# An antibody Fv against an HNH nuclease domain-containing protein

The target is an HNH nuclease domain-containing protein, possibly just one domain of it.

Target sequence: MRKHTKIYIKYFDYIADDFIPCEICNSKAVDIHHIKSRGMGGSNKDKIENLMAVCRKCHINYGDKKKHLDWLQKVHNKKIKEQSTRI

Starting Fv: VH: QVQLQESGPGLVAPSQSLSITCTVSGFSLTDSFINWVRQPPGKGLEWLGMIESGRRNYYNSALKSRLSISKDNSKSQVFLKMNSLHTDDTARYYCARESGPGHYYWGQGTTLTVSS VL: DIVLTQSPASLSASVGETVTITCRASGNVDDFLAWYQQKQGKSPQLLVYYASRLADGVPSRFSGSGSGTQYSLKINSLQPDDFGSYYCQHSFGYPYTFGGGTKLEIK

Structure prediction before any mutation:
Amino acid sequence: MRKHTKIYIKYFDYIADDFIPCEICNSKAVDIHHIKSRGMGGSNKDKIENLMAVCRKCHINYGDKKKHLDWLQKVHNKKIKEQSTRI
Amino acid sequence: QVQLQESGPGLVAPSQSLSITCTVSGFSLTDSFINWVRQPPGKGLEWLGMIESGRRNYYNSALKSRLSISKDNSKSQVFLKMNSLHTDDTARYYCARESGPGHYYWGQGTTLTVSS
Amino acid sequence: DIVLTQSPASLSASVGETVTITCRASGNVDDFLAWYQQKQGKSPQLLVYYASRLADGVPSRFSGSGSGTQYSLKINSLQPDDFGSYYCQHSFGYPYTFGGGTKLEIK
């Protein structure tokens, strides 16, 4: 399991074999997408604020596109807020 | 083609309990969010709650003590259960697939009448 | 819980007119606001999501706008098929809530 996937699963309290939904369309996620690309410089962008579960279709349609960055961040910030208030 | 069909008892006496079934087809229930919404006759829409999985349910604040939502993925069915029925629970009950926040595909709804 | 206040509660208009329905949230919903149309005896149908994005198949004479706590649905050049009830809904956090509705009737 990749490091950033472990970060995501731990933050959202998923367990083994849990279904992880795409944050955009609620279908099955297939990737933990970096909202801001890790790019050429490498970075510490393996933080939960930058890690978003997505399905294949939403990754293709919205991933790594500058015009969608602000929207993706708002969608993900909503998901983070929902988790932080579940206790 | 995405389809949701609600079915329930139609008529129930006050103080009894209700179970309404949402049967889905054309998509996988396992990877779907299902919401329940009701509409009393001549009135507006009221969000009741939702289920992603048995571990993640959310409910209307005023009704949560009486509501339970569960699903059986193998039967493609979602269940709305409500205890201690009152006459003002009389409404059309909808299930809806949520394809993203607030983005619903609705069933046709089923009418529940709570009457002596 | 976020309360959504729609205005007007009812509206009469003629075919060809342009109308605007408003939705005020008691707290920020950060563009997580949808508009639904409901014709008598039918299930609601999505018109607009994320404040301003048209759902598939919705005519371009419908448009949504707003931010924060103030949102609007505009219907240009009303058609006979546009008469019915309209609801806003927020999905910013749980519980979700609907506005009280706006009934749009033919004059």

Numbering runs sequentially along each chain and follows no antibody scheme. The site has two parts. The heavy chain mainly covers a target loop carrying D18, F19, P21 and N26, while the light chain meets a helical face carrying W71, K74, K78, K81 and E82.

All structures and binding outcomes here are computational predictions, not assay results. Each candidate is built on and compared with the reference, the best design so far.

## The heavy-chain CDRs and CDR-L3

Heavy-chain S to Y at position 99 has no clear effect on predicted binding. Like the serine, the tyrosine only brushes target I24, C25 and N26, so its ring adds little. The starting design remains the reference.

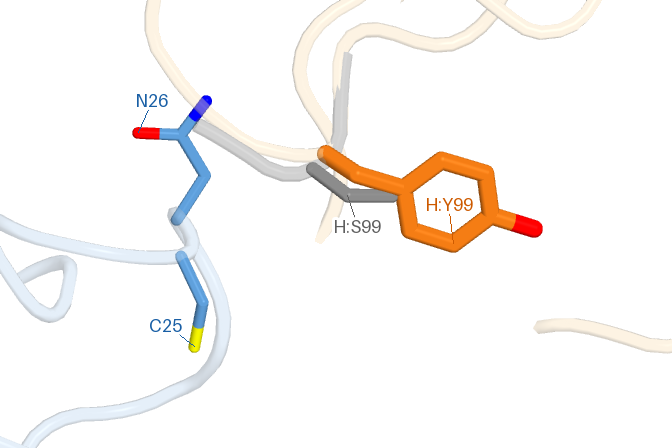
Heavy-chain S to Y at position 99 beside target C25 and N26, with the old side chain gray, the new one orange and target residues blue. Here and below, any dashes link polar atoms that lie close in one sampled model; some don't hold up in repeat predictions, and the text doesn't count them.

The candidate with heavy-chain T to D at position 30 and G to N at position 54 is a better predicted binder than the reference. Position 30 still only grazes target F19, and position 54 still has no steady partner. Nearby, heavy-chain S53 now packs against target F19, and heavy-chain R55 takes over from R56 at target F12 and Y14. The benefit may be indirect and cannot be assigned to either mutation. Both are carried forward.

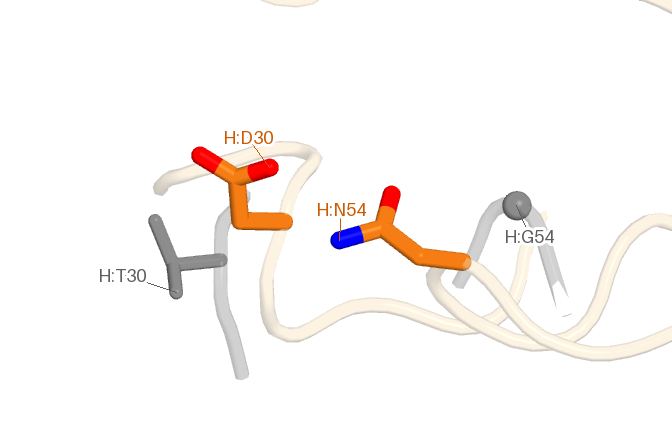
Heavy-chain T to D at position 30 and G to N at position 54, with no target residue close enough to draw.

Light-chain S to R at position 91 with F to N at position 92 yields a binder predicted to be roughly equivalent to the reference. The arginine's backbone hydrogen-bonds to target K78, which the serine scarcely reached, and the asparagine lies against target K81 as the ring did. The pose shifts, trading heavy-chain contacts at target F12 and F19 for others at N26 and S27. Neither mutation is kept.

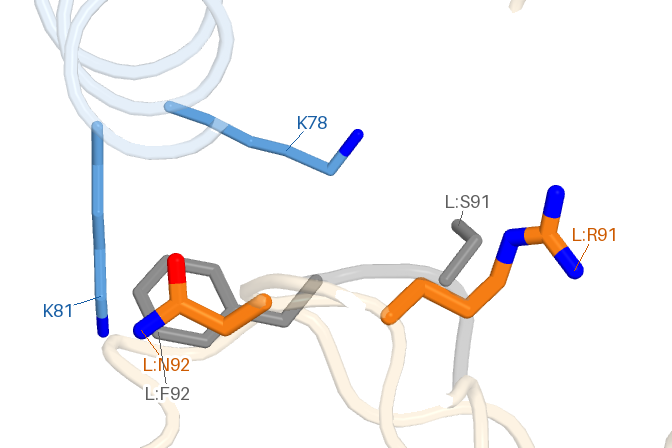
Light-chain S to R at position 91 and F to N at position 92, with target K78 and K81.

Heavy-chain G to I at position 100 with light-chain F to D at position 92 makes the modelled interaction weaker. The aspartate gains a salt bridge with target K81. However, the glycine's backbone hydrogen bond to target C25 disappears, the isoleucine only skims target I24, and light-chain D30 loses its salt bridge with target K74. These losses seem to outweigh the new ion pair, and the reference stands.

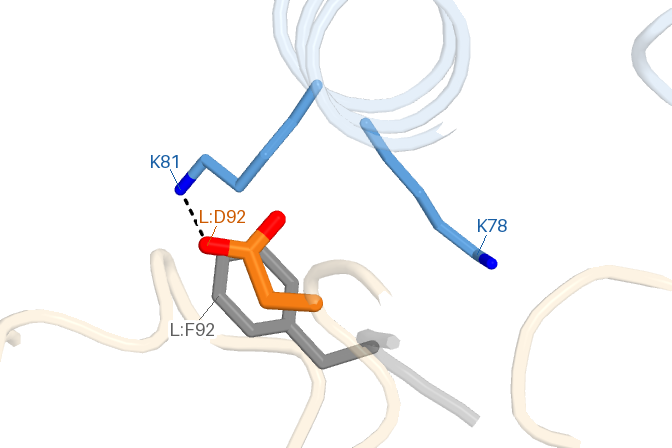
Light-chain F to D at position 92, with target K78 and K81.

Predicted affinity decreases following heavy-chain D to G at position 30 and S to L at position 32. Both original residues have only marginal contact with target F19; the glycine keeps it and the leucine does not. Heavy-chain R56 loses a hydrogen bond to target Q83, while light-chain R53 gains one to target H68. These contacts do not clearly explain the decline, and the pair is dropped.

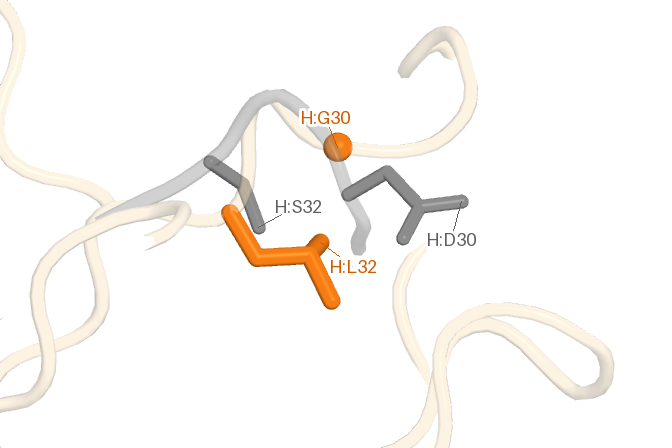
Heavy-chain D to G at position 30 and S to L at position 32, with no target residue near enough to show.

## Heavy-chain positions 33 and 100, and the helical face

Heavy-chain F to W at position 33 greatly weakens predicted binding. The phenylalanine rests on target P21 and N26, whereas the tryptophan candidate cannot be placed on the target with confidence. The larger indole may simply not fit, and it is not retained.

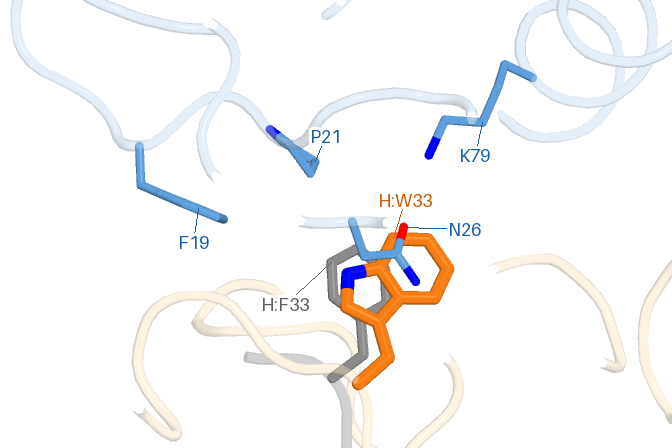
Heavy-chain F to W at position 33, with target F19, P21, N26 and K79.

The candidate with heavy-chain G to W at position 100 is a worse predicted binder than the reference. The tryptophan packs against target I24 and W71, yet, as with isoleucine, the backbone bond to target C25 and the salt bridge between light-chain D30 and target K74 both go. Glycine, which stays, probably lets this loop approach more closely than a bulky residue can.

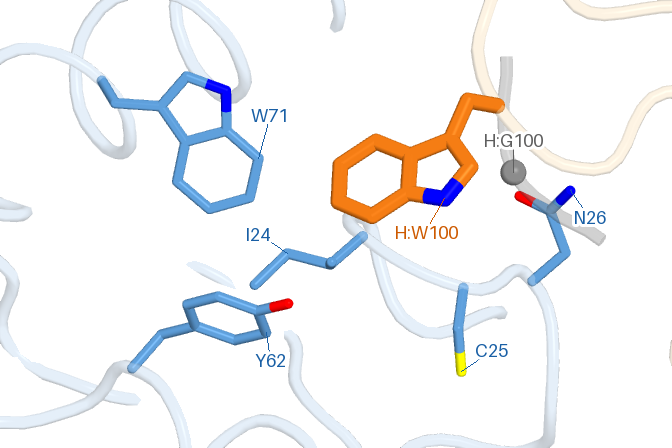
Heavy-chain G to W at position 100, with target I24, C25, N26, Y62 and W71.

Light-chain D to E at position 30 with Y to F at position 50 yields a binder computed to be about level with the reference. The longer acid gives up the salt bridge with target K74, while the phenylalanine keeps the contact with target W71 and also reaches K74. Gain and loss may cancel, and the reference is unchanged.

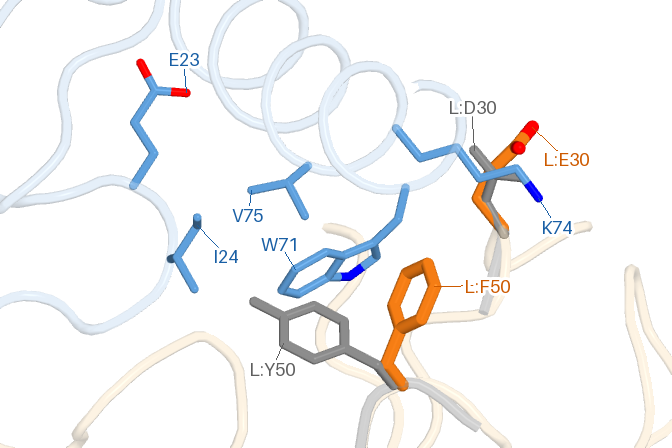
Light-chain D to E at position 30 and Y to F at position 50, with target E23, I24, W71, K74 and V75.

Heavy-chain F to Q at position 33 makes the predicted interaction much weaker. Glutamine still meets target N26 but leaves P21, and heavy-chain R55 loses its hold on target F12 and Y14. In this setting, a flexible polar side chain appears to be a poor substitute for a ring lying on proline. The mutation is discarded.

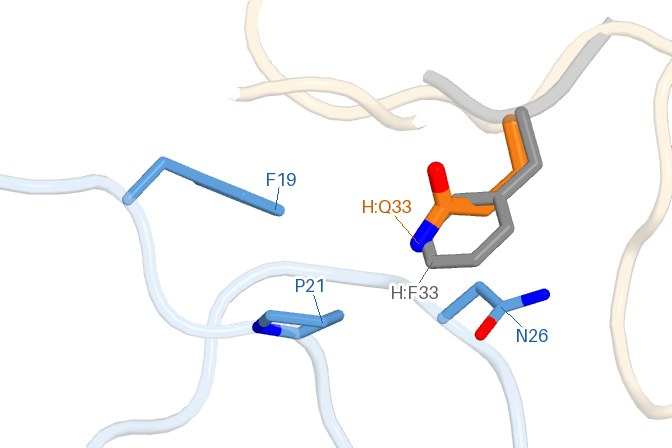
Heavy-chain F to Q at position 33, with target F19, P21 and N26.

## CDR-H2 and its neighbours

Predicted affinity increases following heavy-chain E to Q at position 52. The glutamate has no steady partner, but the glutamine packs against target F19 and P21. Heavy-chain F33 also reaches target F19, and heavy-chain R55 exchanges its contacts at target F12 and Y14 for a salt bridge with D13 and packing on I15. A neutral amide is probably easier to bury than a carboxylate against this nonpolar patch in an acidic loop. This candidate becomes the reference.

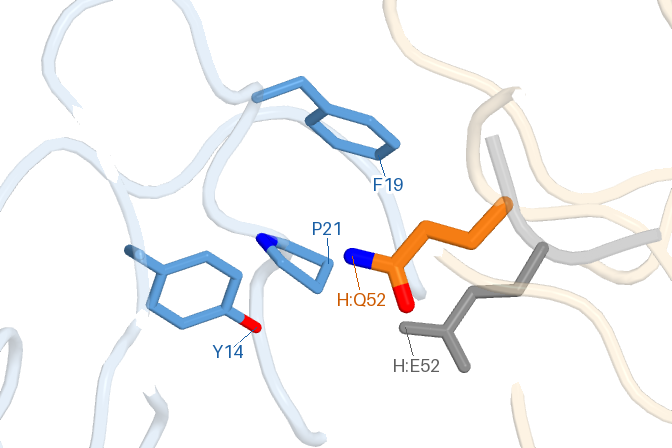
Heavy-chain E to Q at position 52, with target Y14, F19 and P21.

Heavy-chain F to A at position 33 with light-chain Y to F at position 94 improves predicted binding. Alanine gives up the ring's packing on target F19, P21 and N26, and the pose shifts. Heavy-chain Q52 now hydrogen-bonds to target N26, and heavy-chain S53 packs against target F19. Light-chain F94 keeps the tyrosine's contact with target E82 and adds packing and a backbone hydrogen bond at T85.

A ring at heavy-chain position 33 is therefore dispensable in this context. Alanine may make room for CDR-H2 to settle differently, although the two mutations are not tested apart. Both enter the reference.

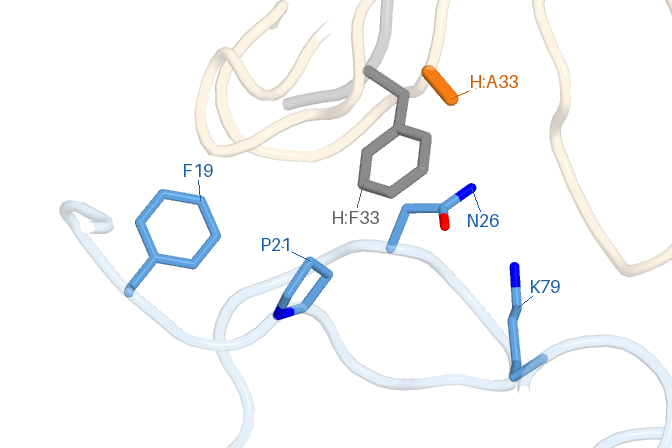
Heavy-chain F to A at position 33, with target F19, P21, N26 and K79.

The candidate with heavy-chain N to G at position 54 and light-chain F to D at position 94 is a far worse predicted binder than the reference. In the shifted pose, the asparagine hydrogen-bonds to target D17 and the F19 backbone and packs against F19 and P21; glycine retains almost none of this. The aspartate forms a salt bridge with target R86 but surrenders the ring's packing on E82 and T85. Either loss could matter, and neither mutation is kept.

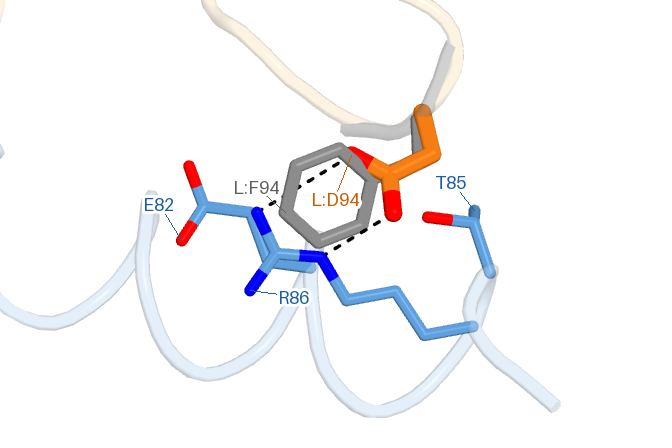
Light-chain F to D at position 94, with target E82, T85 and R86.

Heavy-chain S to Y at position 53 with light-chain F to Q at position 32 yields a much looser predicted binder. The serine fits against target F19 and hydrogen-bonds to the N26 backbone, while the phenylalanine lies across target K74, V75 and K78. No reliable pose emerges for the candidate, so crowding by tyrosine and lost aromatic packing are only possible causes. The reference stands.

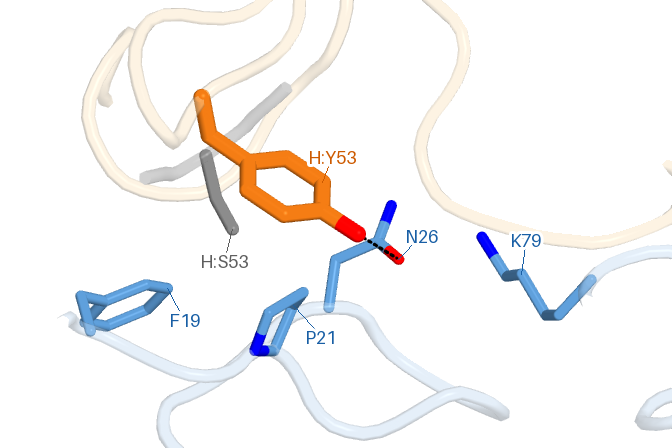
Heavy-chain S to Y at position 53, with target F19, P21, N26 and K79.

Heavy-chain N to D at position 54 with light-chain G to I at position 93 makes the modelled interaction weaker. Isoleucine packs against target K81, which glycine hardly reached. Aspartate stays on target P21 and hydrogen-bonds to Y14, but loses the bonds to D17 and the F19 backbone. Like glycine, it lacks asparagine's side-chain hydrogen-bond donor, and both candidates also lose the salt bridge between heavy-chain R56 and target D17. This points to the amide without isolating it, and the pair is dropped.

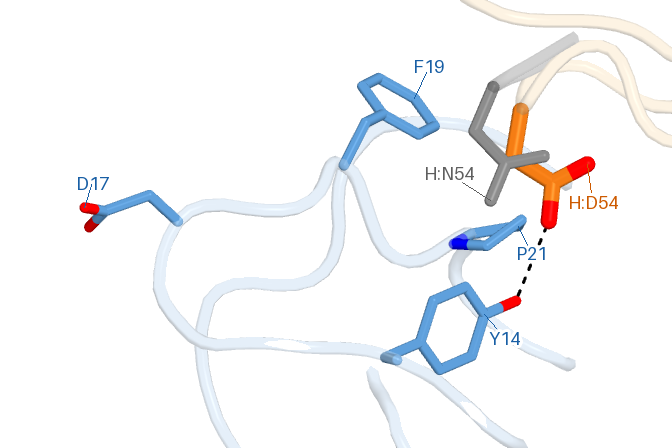
Heavy-chain N to D at position 54, with target Y14, D17, F19 and P21.

## CDR-L2 and CDR-L3

Predicted affinity is roughly maintained following light-chain R to L at position 53 and F to L at position 92. At position 53, the contact with target W71 disappears. At position 92, leucine keeps target K78 and K81 but misses N77. The lost contacts seem to contribute little, and the reference is unchanged.

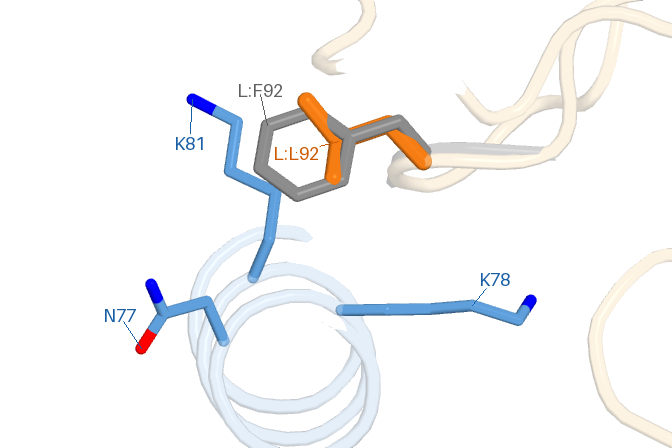
Light-chain F to L at position 92, with target N77, K78 and K81.

## The interface as a whole

The best design carries heavy-chain D30, A33, Q52 and N54 and light-chain F94. It is predicted to bind far better than the starting Fv, with a confidently modelled interface.

Final Fv: VH: QVQLQESGPGLVAPSQSLSITCTVSGFSLDDSAINWVRQPPGKGLEWLGMIQSNRRNYYNSALKSRLSISKDNSKSQVFLKMNSLHTDDTARYYCARESGPGHYYWGQGTTLTVSS VL: DIVLTQSPASLSASVGETVTITCRASGNVDDFLAWYQQKQGKSPQLLVYYASRLADGVPSRFSGSGSGTQYSLKINSLQPDDFGSYYCQHSFGFPYTFGGGTKLEIK

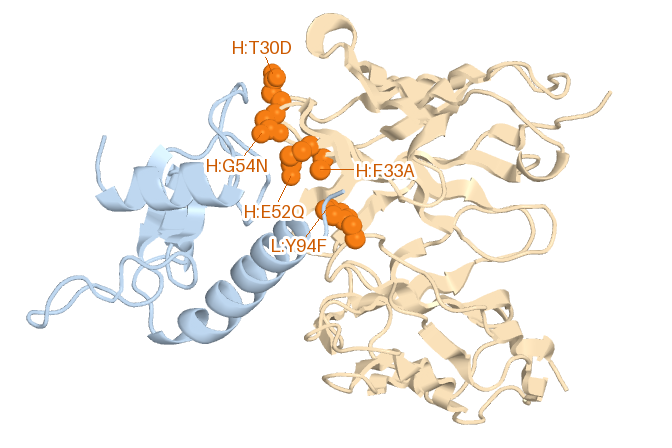
The final complex, with the target pale blue, the binder pale orange and side chains that differ from the start as orange spheres.

Against the target loop, the predictions favor neutral polar residues that both pack and hydrogen-bond. Heavy-chain Q52, S53 and N54 do this around target F19, P21 and N26, while heavy-chain R55 and R56 pair with target D18 and D17. Alanine suits heavy-chain position 33 when accompanied by Q52 and light-chain F94.

On the helical face, the favored design pairs light-chain D30 and D31 with target K74, and heavy-chain E98 with target K78. Light-chain F32, Y50 and F94 and heavy-chain P101 supply the packing. Heavy-chain position 99 and light-chain positions 53 and 92 appear more tolerant.

The predictions disfavor tryptophan or glutamine in place of heavy-chain F33, bulk at heavy-chain position 100 and an acid at heavy-chain position 52. From paired mutations, they also caution against replacing heavy-chain S53 or N54, or light-chain F32 or F94. A new salt bridge or a larger side chain does not appear to pay when established hydrogen bonds and packing are lost with it.